# Substitutions in a minibinder against the Docking protein 1 PTB domain

The target was the IRS-type PTB domain of human Docking protein 1.

Target sequence: EGSQFWVTVQRTEAAERCGLHGSYVLRVEAERLTLLTVGAQSQILEPLLSWPYTLLRRYGRDKVMFSFEAGRRCPSGPGTFTFQTAQGNDIFQAVETAIHRQKAQGKAG

Starting binder sequence: PPPPRDREEEIEVEVLARERGGGGRRRVRVRIRVRIRVLPYDGLPDTEESLRRFVAFFIALLQ

Predicted complex (target, then binder):
């Protein structure tokens, strides 16, 4: 389990291909990013997609968004996923920390 | 420790902005603080064009 953030998916080709629209929870896990939805009846977070850090090309943020580019081997397929959020810097830092921790444990590569 | 694989950039971007009270658009320079981490990846090569394409996603939300 890791830090979780409410995000709104911006319309990109990759997001449309995956059927993503609207708001989700983005979780920064030890080895991957996971996108979750809230079950309509259960109110429990349900995972939809995951992106191992080793299969990402790059990620970035500004004041209003966080974005990453998935490589072709990702389960989502390749492309850029962009999320509107005021917490883009927090997400960026959480990913940085997770990747650094993963490398310190010899699991990053 | 492995070498850093990141870029931190402030990027000036020219965008078309609708002028208030006037008819038409003019070019406006806007500074965007974008931080990008490039990861090791053995798929598609990292080219300047591919990076600019990724940066463009941050520009698309300027209003």
């Amino acid at each position: 389990e890791g830090s979780q953030f409410w995000v709104t998916v911006q319309r990109t080709e990759a997001a449309e291909r995956c059927g993503l629209h609207g708001s989700y929870v983005l979780r920064v896990e030890a080895e991957r990013l996971t996108l979750l939805t809230v079950g309509a009846q259960s109110q429990i977070l349900e995972p939809l997609l995951s992106w191992p850090y080793t299969l990402l090309r790059r990620y970035g943020r500004d004041k209003v968004m966080f974005s990453f580019e998935a490589g072709r081997r990702c389960p989502s397929g390749p492309g850029t996923f962009t999320f509107q959020t005021a917490q883009g810097n927090d997400i960026f830092q959480a990913v940085e920390t997770a990747i650094h921790r993963q490398k310190a444990q010899g699991k990053a590569g | 420790p492995p070498p850093p694989r990141d870029r931190e950039e402030e990027i000036e971007v020219e965008v078309l902005a609708r002028e208030r009270g006037g008819g038409g658009r003019r070019r406006v320079r806007v500074r965007i603080r974008v931080r990008i981490r490039v990861l090791p990846y053995d798929g598609l090569p990292d080219t300047e064009e591919s990076l600019r394409r990724f940066v463009a996603f941050f520009i698309a939300l300027l209003q």

All structures and effects on binding described here were predicted computationally rather than measured.

## Design 1: R37Y, G43K and F57M

The starting binder, which served as the first reference, had no reliable placement on the target, so no contacts could be assigned to Arg37 in its second strand, Gly43 in a loop or Phe57 in its helix. With all three replaced, the design ranked about the same. Its placement was also uncertain, and the substitutions were not kept.

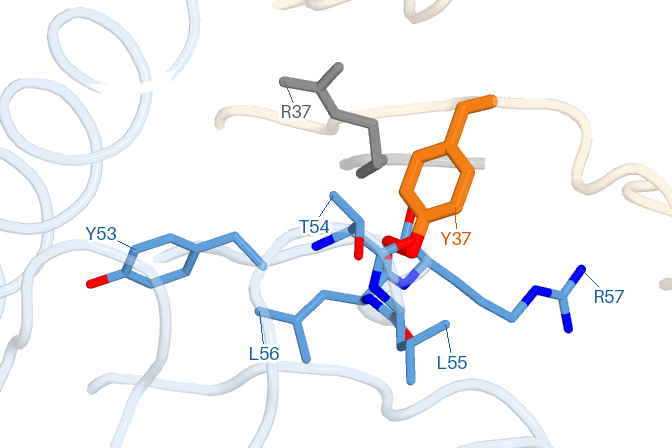
R37Y near target Tyr53 to Arg57, with the previous binder overlaid on the new pose (old side chain gray, new orange, target residues blue). In every panel, a dashed line is a polar contact in that particular model; the discussion ignores those that don't recur across predictions.

## Design 2: L61T

Leu61, near the end of the binder's helix and without an assignable partner, became a smaller, polar threonine. Predicted affinity was essentially unchanged. The binding mode remained unresolved, and the reference stood.

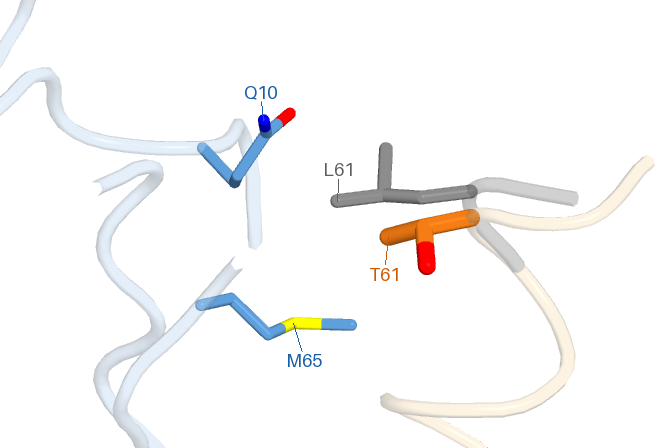
L61T beside target Gln10 and Met65.

## Design 3: V34W

Tryptophan replaced Val34 in the binder's second strand, where contacts were likewise undefined. This design scored below the reference and was dropped. The large indole may have been hard to accommodate, although the model was too uncertain to show this.

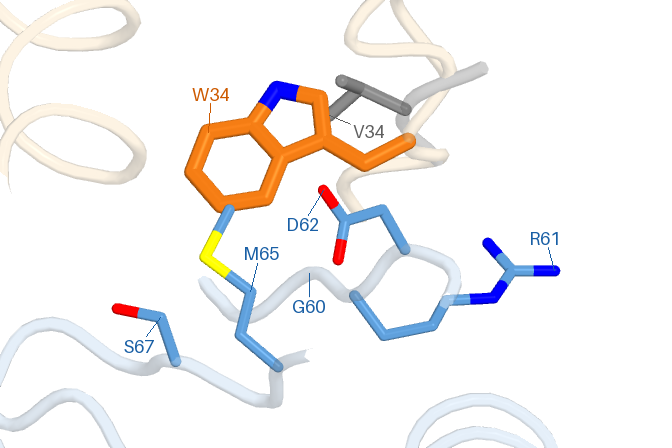
V34W with target Gly60, Arg61, Asp62, Met65 and Ser67.

## Design 4: P45D

The binder's Pro45, a rigid loop residue with no established contacts, was exchanged for a negatively charged aspartate. The ranking hardly moved. No dependable binding mode emerged, and proline was retained.

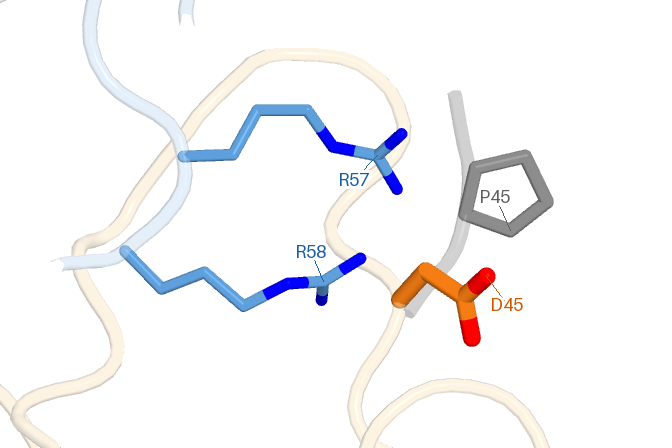
P45D next to target Arg57 and Arg58.

## Design 5: F57N

Binder Phe57, its partners still unknown, was changed alone to a small, polar asparagine. The design scored level with the reference and was not adopted. Losing an aromatic ring may have cost little because there was no settled interface to disturb.

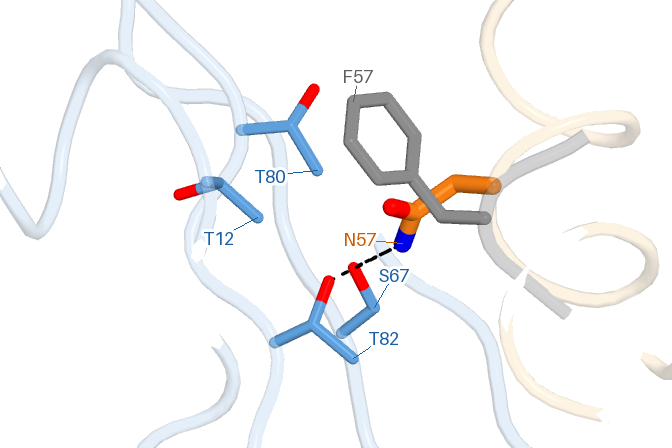
F57N with target Thr12, Ser67, Thr80 and Thr82.

## Design 6: F57P

The same helical phenylalanine was next replaced by proline. Predicted affinity fell slightly, so Phe57 stayed. The complex remained ill defined, but proline lacks the backbone amide hydrogen that asparagine and methionine retain, and may have strained the helix.

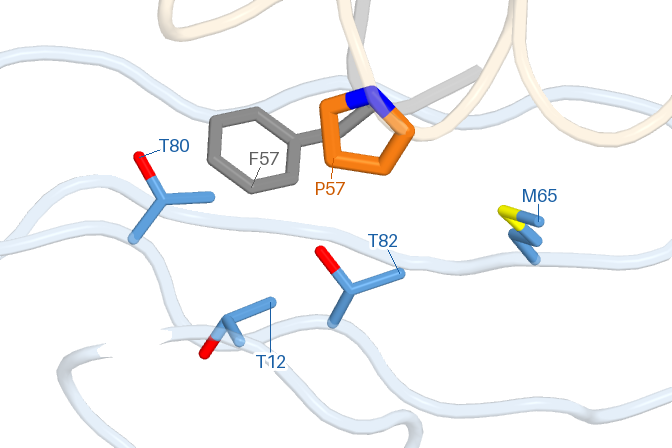
F57P with target Thr12, Met65, Thr80 and Thr82.

## Design 7: L62Y

Leu62, at the end of the binder's helix and also without defined contacts, became tyrosine. The design ranked better and became the reference. The binder now had a credible position, with Tyr62 resting against target Val64. The broad aromatic ring plausibly helped anchor the helix on this nonpolar side chain.

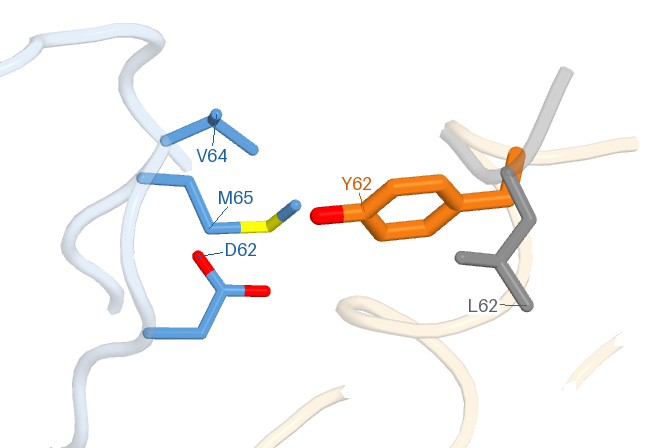
L62Y beside target Asp62, Val64 and Met65.

## Design 8: R35F, Y41D and G43D

In the new reference, the binder's strand residue Arg35 formed a backbone hydrogen bond with target Arg61, lying against it despite their like charges, and touched Phe92. In the binder's loop, Tyr41 contacted target Leu55, Arg57 and Gly71, and both Tyr41 and Gly43 hydrogen-bonded to Arg72. Replacing all three lowered predicted affinity, and none of the substitutions was kept.

The binder shifted. Phe35 paired with target Tyr59, taking over from binder Arg37, while Asp41 contacted target Arg72 and Arg73, and Asp43 formed a salt bridge with Arg72. The altered strand pairing and lost tyrosine packing may have outweighed the new interactions, though no single substitution could be blamed.

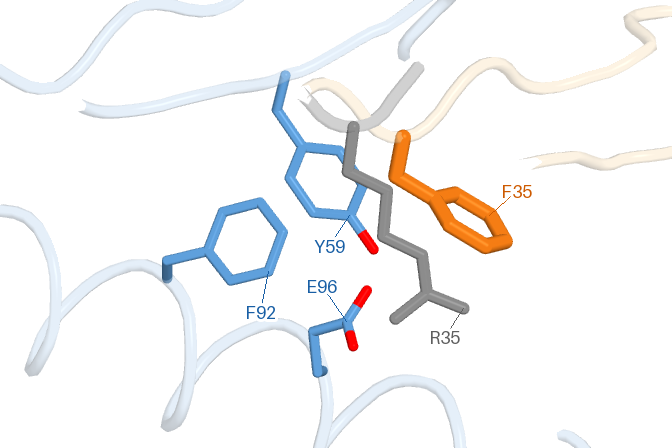
R35F with target Tyr59, Phe92 and Glu96, the previous binder being overlaid on the new pose.

## Design 9: V34I

Binder Val34, which only grazed target Arg61 and Asp62, was lengthened by one carbon to isoleucine. Predicted affinity rose sharply, making this the reference. Ile34 made the same marginal contacts, while elsewhere binder Asp6 gained a salt bridge with target Lys103. The local contacts did not explain so large a gain. Isoleucine retains valine's strand-favoring branched shape and may have steadied the binder's own fold.

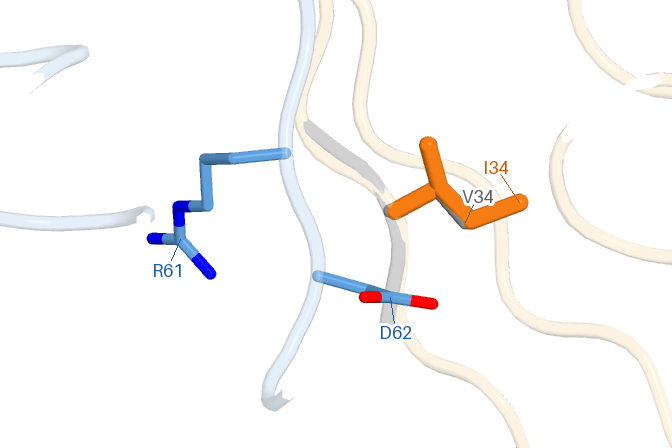
V34I near target Arg61 and Asp62.

## Design 10: I34W

Ile34, at the fringe of those same target residues, was then changed to tryptophan. The design ranked far worse and was discarded. The binder could no longer be placed reliably. Together with designs 3 and 9, this suggested that the position suited a slightly larger aliphatic side chain but not a bulky ring system.

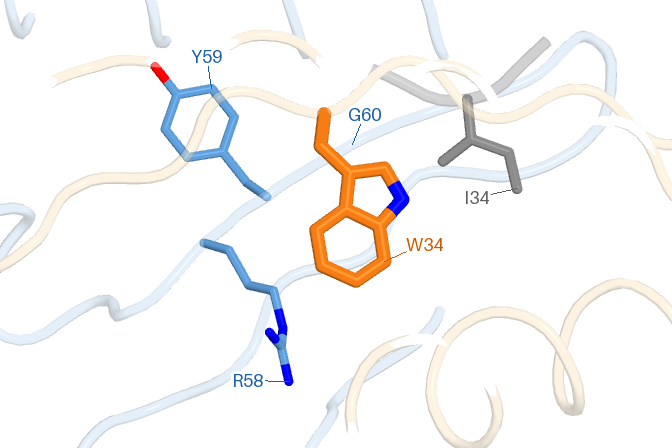
I34W with target Arg58, Tyr59 and Gly60, after overlay of the previous binder on the new pose.

## Design 11: V38T, L44E and L61Y

The binder's strand residue Val38 brushed target Arg57 and Arg58, its loop residue Leu44 had no consistent partner, and its helical Leu61 lay against target Gln10 and Met65. With all three substituted, the design scored above the reference and replaced it.

Thr38 remained peripheral, Glu44 formed salt bridges with target Arg57 and Arg72, and Tyr61 reached Val64 and Gln84 as well as leucine's former partners. Binder Ile36 also met target Arg58, whereas binder Arg35 lost a salt bridge with Glu96 and Arg37 lost contact with Phe92. Both charge pairing and broader aromatic packing could have contributed, but their effects were not separated.

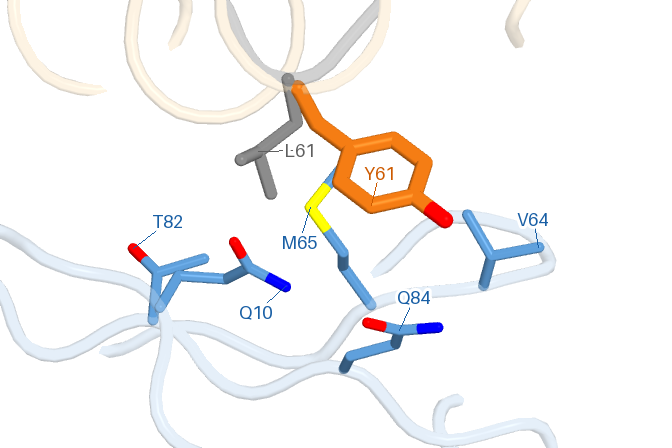
L61Y among target Gln10, Val64, Met65, Thr82 and Gln84.

## Design 12: S50I

Ser50 in the binder's helix, which hydrogen-bonded to target Arg58, became isoleucine. The result ranked slightly worse, and serine was kept. Ile50 only skimmed target Arg57, Arg58 and Glu69, and binder Tyr61 lost contact with Gln10. A small hydroxyl group probably suited these charged surroundings better than a hydrocarbon.

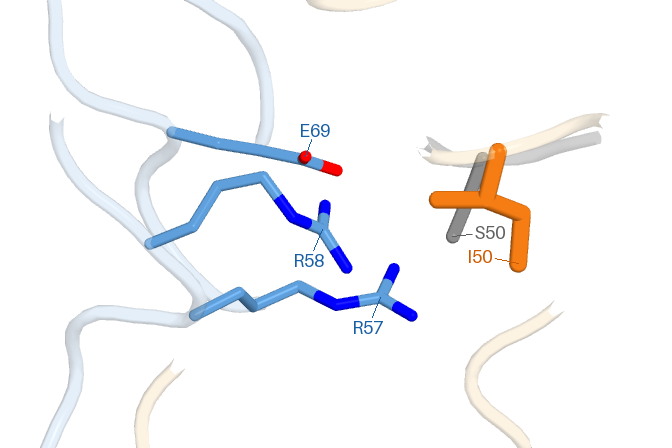
S50I near target Arg57, Arg58 and Glu69.

## Design 13: T38A

Binder Thr38, in light contact with target Arg57 and Arg58, was shortened to alanine. Predicted affinity fell, leaving the reference in place. Ala38 touched the same residues just as lightly, and the mixed changes elsewhere offered no clear explanation. Threonine and valine both favor strands more than alanine does, so the strand may have become less stable.

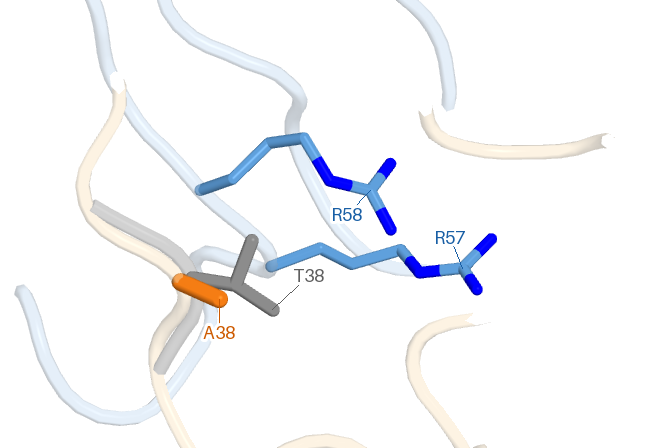
T38A beside target Arg57 and Arg58.

## Design 14: L51Q

Glutamine replaced Leu51, a residue of the binder's helix that scarcely reached target Arg58. The design ranked alongside the reference and was not carried forward. Gln51 was equally peripheral, which probably explained the tolerance. Binder Tyr61 traded contacts with target Val64 and Gln84 for contacts with Arg11, without evident net benefit.

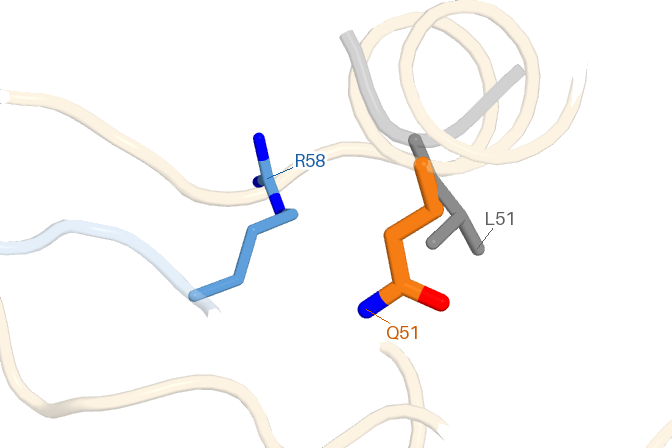
L51Q near target Arg58.

## Design 15: D6L, R37W and G43Y

Binder Asp6, in a loop, formed a salt bridge with target Lys103. Arg37 formed another with target Glu96 while lying against Tyr59 and pairing with its backbone, and Gly43 grazed target Arg72 and Arg73. The triple substitution scored far below the reference and was rejected.

Both salt bridges disappeared, and Leu6 made only faint contact with target Phe92. Trp37 preserved the backbone pairing, contacted target Tyr59 and Phe92, and hydrogen-bonded to Glu96. Tyr43 engaged target Arg73, while binder Glu44 came close to the like-charged target Glu69. The added aromatic contacts apparently failed to offset poorer charge matching, although the individual contributions were unknown.

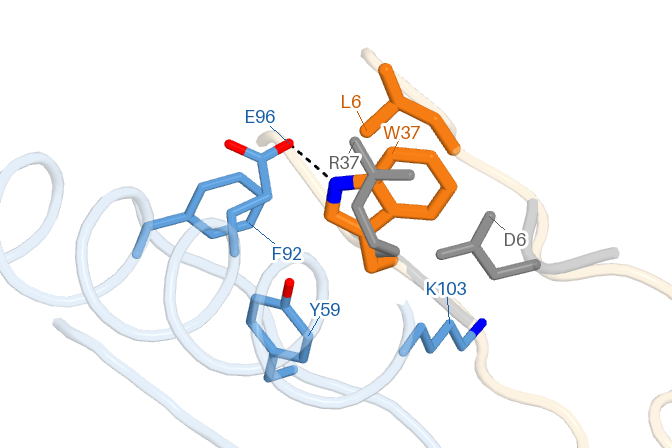
R37W and D6L with target Tyr59, Phe92, Glu96 and Lys103.

## The best design and what the predictions favored

Design 11 was the best overall. Carrying V34I, V38T, L44E, L61Y and L62Y, it ranked far better than the starting binder and had a confidently predicted interface.

Final binder sequence: PPPPRDREEEIEVEVLARERGGGGRRRVRVRIRIRIRTLPYDGEPDTEESLRRFVAFFIAYYQ

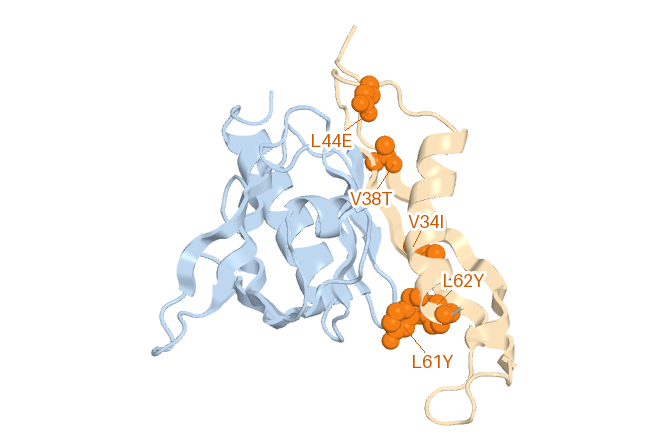
The final complex, with the target in pale blue, the binder in pale orange and side chains that differ from the start as orange spheres.

The predictions favored a binder that paired a strand with the target's own, through backbone hydrogen bonds from Arg35, Arg37 and Leu39 to target Arg61, Tyr59 and Arg57, respectively. Leu39 added nonpolar contact with target Leu56, Tyr59 and Ile99, and Tyr41 extended the packing to Leu55.

Aromatic side chains carried most of the helix's interface. Binder Phe54 covered the target's strands around Gly60 and Ser67, Phe57 met Thr12 and Thr80, and Phe58 and Tyr61 both contacted Met65. Tyr62, beneficial as a single substitution, hydrogen-bonded to target Asp62 in the final model.

Around this core, the models favored complementary charges: acidic residues at binder positions 44 and 46 for target Arg57, Arg72 and Arg58, another at 6 for Lys103, and arginine at 37 for Glu96. They also preferred serine at 50 and branched strand residues, isoleucine at 34 and threonine at 38, even though the latter two hardly touched the target. Changes to avoid, by these predictions, were tryptophan at 34, alanine at 38, combinations that removed Tyr41 or the salt bridges and, more mildly, isoleucine at 50 or proline at 57.